# Binding a strand edge on an SH3b domain

An exposed β-strand poses a double chemical problem: its backbone amides and carbonyls need well-aligned hydrogen-bond partners, while the nonpolar side chains around it need a surface that matches their shape. An 80-residue minibinder faced such a site on an SH3b domain-containing protein from Winogradskyella sp. J14-2.

Target sequence: MFNSLLAQQNDNQDCEFKPFEVYINDTDIYSNLRDAPNGDIVFKINNKLSDNSVLTVIGYKNGWFKVNEINGIYYNFTLSDVEVWIHQSIVDTAFTYSTDLLDKPKGKKVVTIPQETTGGFSILDMHCNWIKLKTKDGTGWVPSEKLCGSPVTTCP

Starting binder: MIEEIEEKLEAKLEEIDPDDLDNPDNRKLYRLVAGFLVISPSEKQLKTPEFEEEFKEMAESPDPETRELGKEIVKLIKSL

Structure prediction before any mutation:
Amino acid sequence: MFNSLLAQQNDNQDCEFKPFEVYINDTDIYSNLRDAPNGDIVFKINNKLSDNSVLTVIGYKNGWFKVNEINGIYYNFTLSDVEVWIHQSIVDTAFTYSTDLLDKPKGKKVVTIPQETTGGFSILDMHCNWIKLKTKDGTGWVPSEKLCGSPVTTCP
Amino acid sequence: MIEEIEEKLEAKLEEIDPDDLDNPDNRKLYRLVAGFLVISPSEKQLKTPEFEEEFKEMAESPDPETRELGKEIVKLIKSL
């Protein structure tokens, strides 16, 4: 276990991103998935046919989420051969349990969101595993591990 | 042309009994057909090996109607 070469880690990544789930919340019949932030459309999610479509987020850049999985009740698509991005304005998230929103990552509590509050929280920003949410009770940061991608039945 | 593929898959979706998804072959077919219609791949994505392999597998189905549909879709994709 004395491998001194472990120091050759990638120094361009200064924090760890933890994947999490979001769901589509869009008033349009089709929600666009693109090959880059603001790129060309590669998929159009048909919201009329989609039941509980959940996206697994693996990255974030300037208001865009990179996703590698699209899950529904009867389908699962892994997007390993193409980059797929969705704009944060057409996805929402939810809480599993009562949680505190903080004024910055690892900061001070601004407000506590009660457990009975459902999803539909706007996502304003992200840093590492911290997500900035706007809710009716306030705006603040929460760890991605507190989130649930579907407001209905998929959360513990 | 993508519209023609979608129309054929919509017709097939109506034929699949949603109560018979315990059968793994029906479940796999349903996932491909319903999933395609939900995610609506672009022409560029439809030509990728991932989608090509899915419809080639459909075109080799032991069920004659599914097999012929798969062959039609593979032909339509090649014509894009």

All structures and effects on binding were computed from a model, and none was measured.

At the start, the binder's short strand, residues 39 to 41, lay along the target's, with backbone hydrogen bonds running from this region to target V42, K44 and N46. Binder helix 2 met target Y74 and Y75, while helices 3 and 4 approached target F43. Each mutant was made from, and compared with, the incumbent, the best design so far. All mutations were in the binder.

## The strand and its neighbouring helices

The first mutation, I39->L, changed a strand residue that rested against target F43, I45 and F77 and shared a backbone hydrogen bond with K44. Computed binding stayed about level, and isoleucine was retained. Leucine kept the bond and both aromatic neighbours while exchanging target I45 for I70, suggesting some freedom in how this side chain branched.

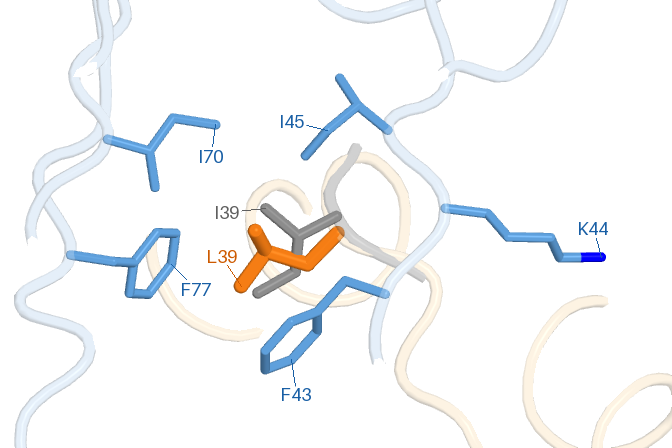
I39->L beside target F43, K44, I45, I70 and F77, with the old side chain gray, the new one orange and target residues blue. Only one of the repeated predictions is pictured each time, with dashes for its possible hydrogen bonds; only those that persist from model to model count as bonds in the text.

F51->Y added a hydroxyl to a helix 4 ring that lay against target F43. Computed binding went up, and this mutant became the incumbent. The tyrosine only grazed F43; binder I39 lost its backbone bond to target K44 and its contact with I45, and binder S40 lost its side-chain bond to the K44 backbone. These contacts did not explain the gain.

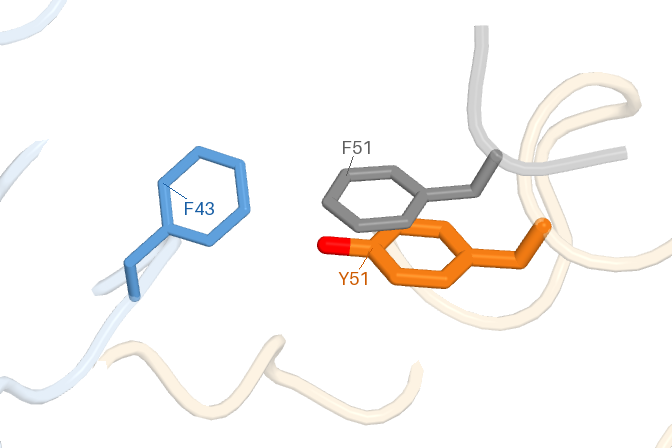
F51->Y beside target F43.

E50->L removed a charge from helix 4, at a position with no steady target contact in the incumbent. There was little change in computed binding, so glutamate stayed. Leucine found no lasting partner either.

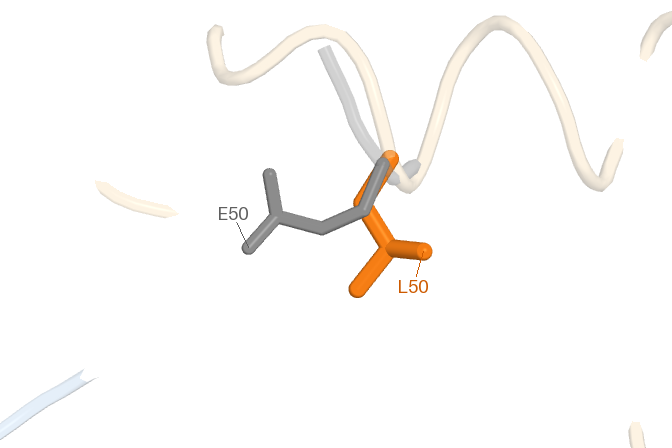
E50->L, with no target residue near enough to draw.

I39->F + Q45->F + I77->L altered the strand and helices 3 and 5 together. I39 had touched target F43, I70 and F77, Q45 had touched target V42 and F43, and binder I77 had no regular partner. Computed binding fell steeply, and the set was discarded. The model could not place the binder reliably, and no single mutation could be blamed.

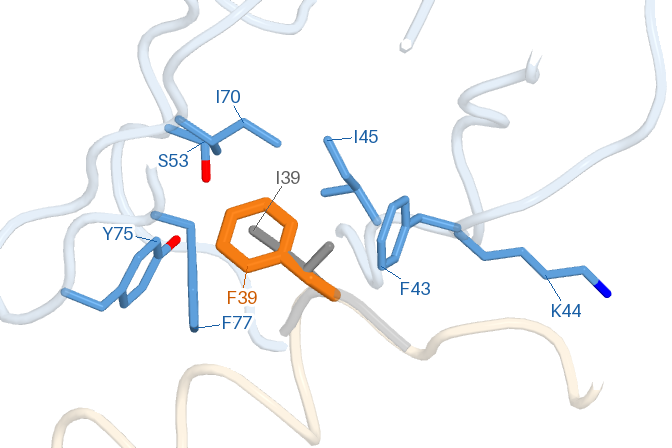
The I39->F mutation of this set, among target residues including F43, I70, Y75 and F77.

## The strand and helix 3

S40->Q lengthened a strand residue whose backbone was hydrogen-bonded to that of target K44. Computed binding held roughly steady, leaving the incumbent in place. Glutamine made the same bond, which needed no side-chain atoms.

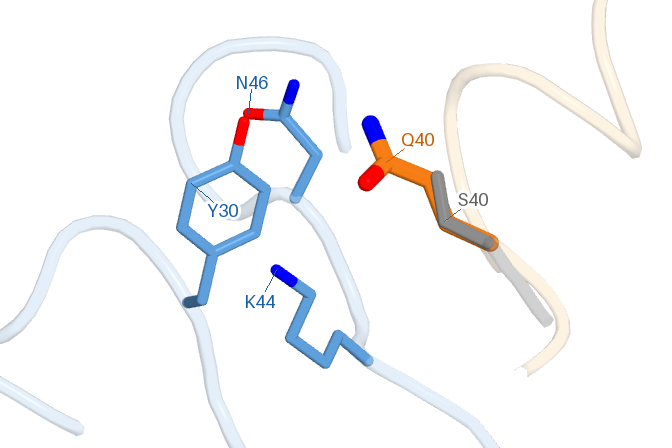
S40->Q near target Y30, K44 and N46.

In helix 3, Q45->L replaced the glutamine lying against target V42 and F43. Computed binding went down, and the mutation was dropped. Leucine kept only F43, and binder S42 lost its side-chain hydrogen bond to the backbone of target V42. A shorter, branched, nonpolar side chain probably supported this end of the strand pairing less well.

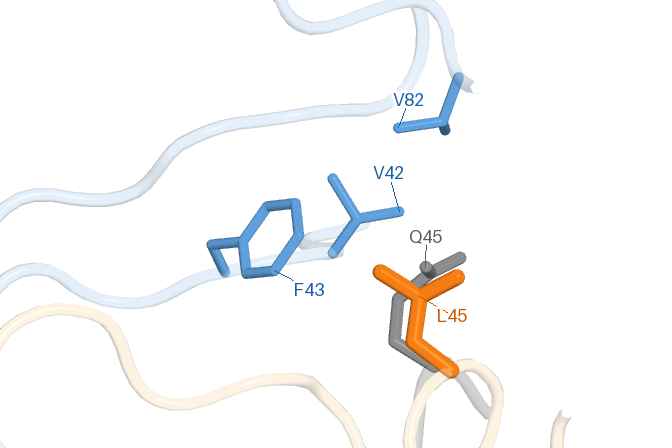
Q45->L with target V42, F43 and V82.

S40->W put an indole on the residue paired with target K44. The result was a large drop in computed binding, and serine remained. The backbone bond survived, and new contacts even appeared: binder E6 hydrogen-bonded to target Y30, while binder L37 and Y51 met target L49 and F77, respectively. The contacts left the loss unexplained, although the bulky ring may have shifted the binder unfavorably.

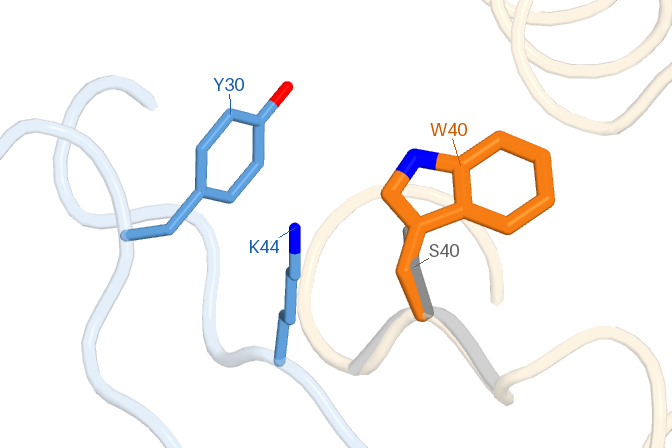
S40->W near target Y30 and K44.

I39->M placed a flexible chain where isoleucine met target F43, I70 and F77. Computed binding hardly moved, and the incumbent stood. Methionine retained the two phenylalanines and reached target L33 in place of I70, apparently an even exchange of nonpolar contacts.

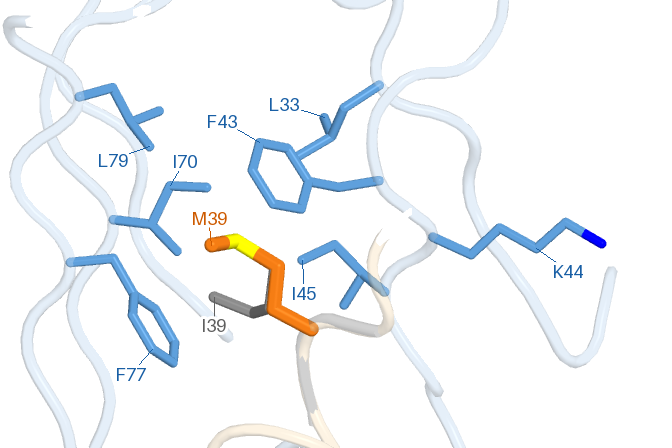
I39->M among target residues including L33, F43, I70 and F77.

## The face of helix 2

R31->K preserved the positive charge of a residue that only brushed target Y74 and N76. With computed binding essentially unchanged, arginine was kept. Lysine settled against target Y75, a contact that seemed to add little.

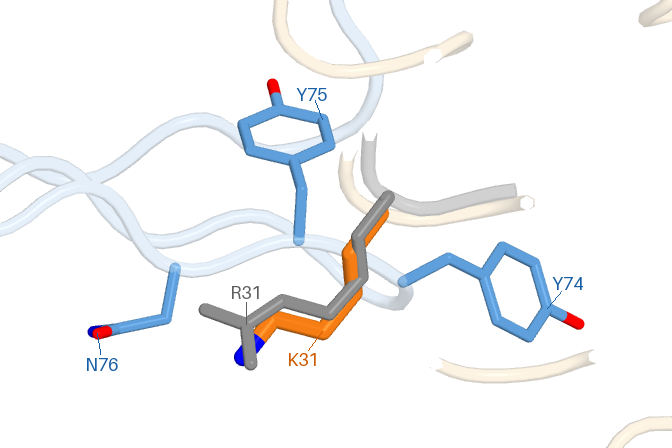
R31->K beside target Y74, Y75 and N76.

G35->N added a side chain where glycine had made only glancing contact with target F77. Computed binding came out about the same, and the mutation was not carried forward. Asparagine hydrogen-bonded to the backbone of target N76, but binder Q45 lost contact with target V42, so gain and loss may have cancelled.

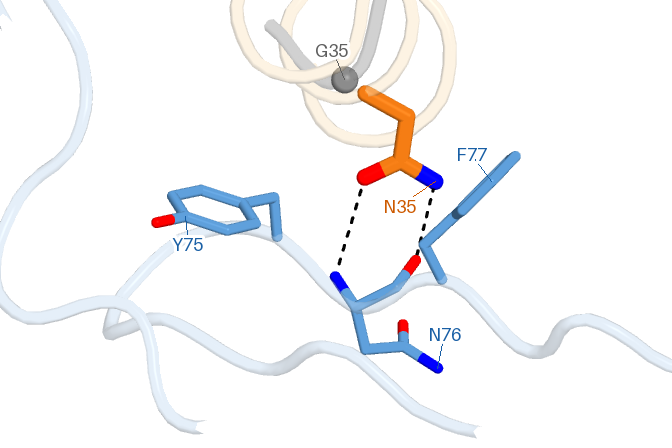
G35->N beside target Y75, N76 and F77.

## Around target F43

I39->F, now alone, brought a ring to the position touching target F43, I70 and F77. Computed binding declined, and isoleucine stayed. Phenylalanine kept those neighbours and added target L33 and L79. Since leucine and methionine had been tolerated, the large, rigid ring probably fitted poorly despite its wider reach.

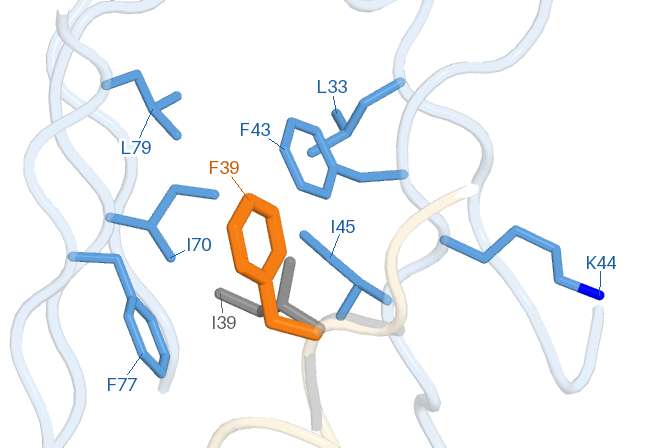
I39->F among target residues including L33, F43, I70, F77 and L79.

P41->F replaced the proline at the end of the binder strand, which sat against target F43. Computed binding plunged, and the mutant was rejected. No dependable bound arrangement emerged. Proline restricts its own backbone, so lost rigidity, added bulk or both could have been responsible.

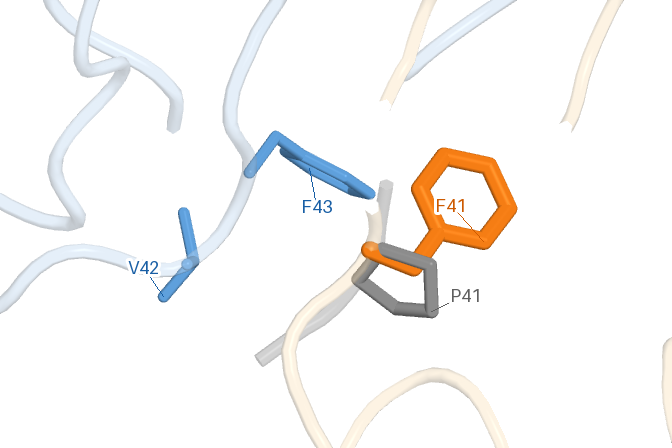
P41->F next to target V42 and F43.

Y51->L removed the helix 4 ring that lightly touched target F43. This sent computed binding far down, and tyrosine was retained. Leucine had no stable target contact. Losing so faint a contact hardly accounted for the effect; the ring may instead have helped hold the binder's own helices in position.

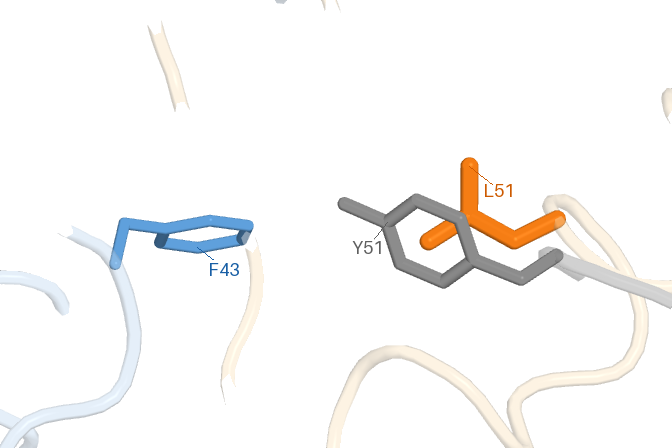
Y51->L with target F43.

I39->L + S40->Q + Y51->F combined two strand mutations with a return to the original ring. In the incumbent, I39 contacted target F43, I70 and F77, S40 paired with target K44, and Y51 skimmed target F43. Computed binding went down, and none was adopted. L39 held those neighbours plus target I45, Q40 kept the backbone bond, and F51 pressed against target F43. Both strand mutations had been neutral separately, making the lost hydroxyl the likeliest cause, though a combined effect remained possible.

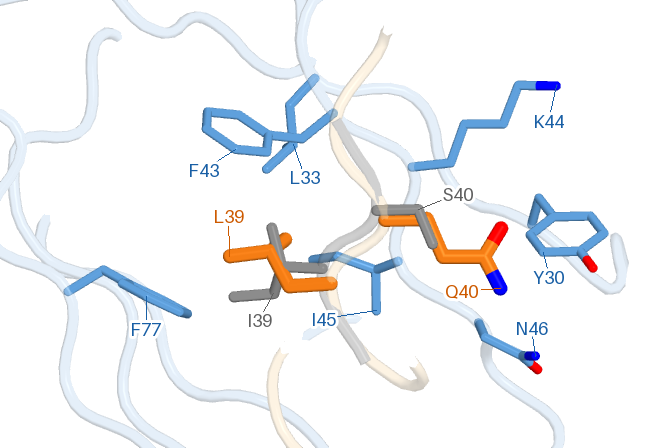
I39->L + S40->Q from this mutant, with target residues including F43, K44, I45 and F77.

Q45->E turned the amide beside target V42 and F43 into a carboxylate of similar shape. Computed binding dropped sharply, so glutamine stayed. Glutamate touched only F43, although binder R31 gained contact with target Y75, and binder I39 and S40 regained a backbone bond and packing, respectively, with target K44. Like leucine, glutamate lost V42, and the cost of stripping water from a charge beside nonpolar groups may have deepened the loss.

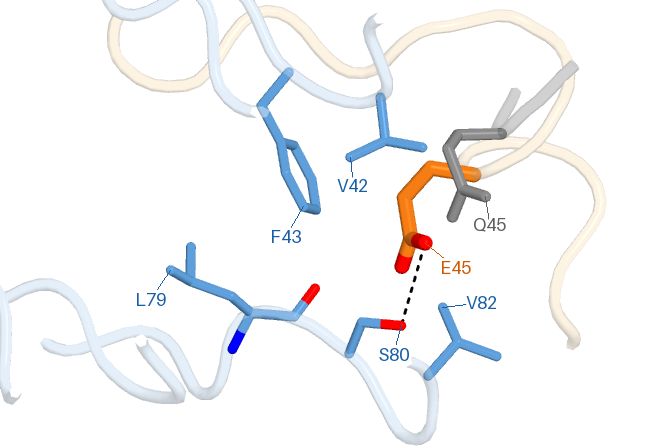
Q45->E near target V42, F43, L79, S80 and V82.

## The flanks of the interface

A34->L enlarged a helix 2 alanine that had no persistent contact with the target. Computed binding rose, and the mutant took over as incumbent, carrying Y51 with it. Leucine reached target Y75, probably burying aromatic surface that a methyl group was too short to cover.

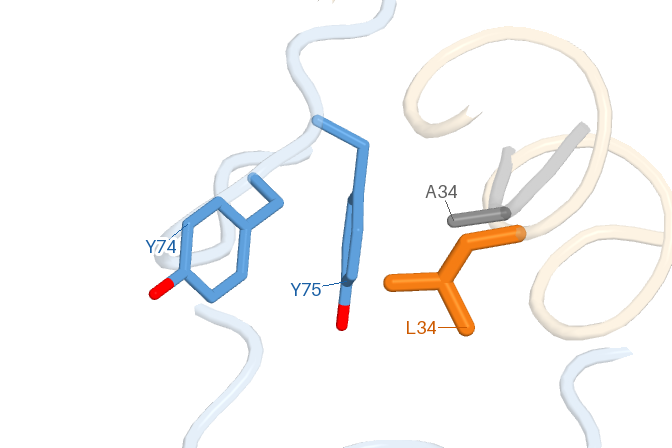
A34->L beside target Y74 and Y75.

R27->Y + S40->Q + E50->L spanned helix 2, the strand and helix 4. R27 had no steady target partner, S40 paired with target K44, and in this incumbent E50 lay near the like charge of target D81. Computed binding went up, and all three were kept. Y27 lay against target Y74, Q40 preserved the backbone bond, and L50 made no lasting contact. New aromatic packing and relief of repulsion were both plausible reasons. S40->Q and E50->L had each been neutral in an earlier incumbent, but R27->Y was never tried alone, so the credit belonged to the set.

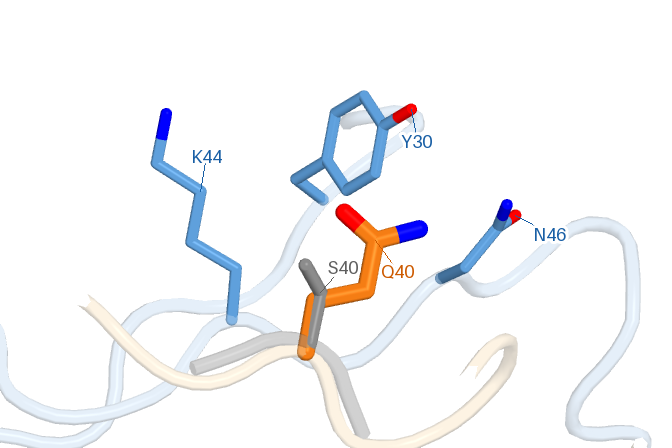
The S40->Q mutation of this set, near target Y30, K44 and N46.

## The whole interface

That last mutant was the best overall. It carried R27->Y + A34->L + S40->Q + E50->L + F51->Y, its interface was predicted with confidence, and its computed binding stood far above that of the start.

Final binder: MIEEIEEKLEAKLEEIDPDDLDNPDNYKLYRLVLGFLVIQPSEKQLKTPLYEEEFKEMAESPDPETRELGKEIVKLIKSL

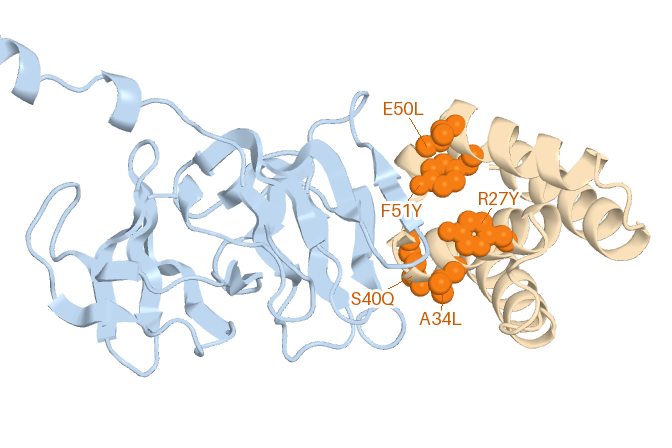
The final complex, with the target pale blue, the binder pale orange and side chains that differ from the start as orange spheres.

The predictions favored a paired strand flanked by nonpolar packing. Binder V38, Q40 and S42 made backbone hydrogen bonds with target N46, K44 and V42, respectively, and V38 also lay against target L49, S50 and Y75. Binder position 39 suited isoleucine, leucine or methionine against target F43 and F77, and position 40 accepted serine or glutamine. Proline at 41 and neutral glutamine at 45 were preferred beside target F43. Target Y74 and Y75 were covered by binder L21, Y27, Y30 and L34, with the benefit of leucine at 34 shown on its own. At binder position 51, tyrosine was favored over phenylalanine despite little direct contact.

The predictions argued against large aromatic rings at binder positions 39 to 41, leucine or a negative charge at 45, and leucine at 51. They also cautioned against judging a design by added contacts, since several mutants gained neighbours while their computed binding went down.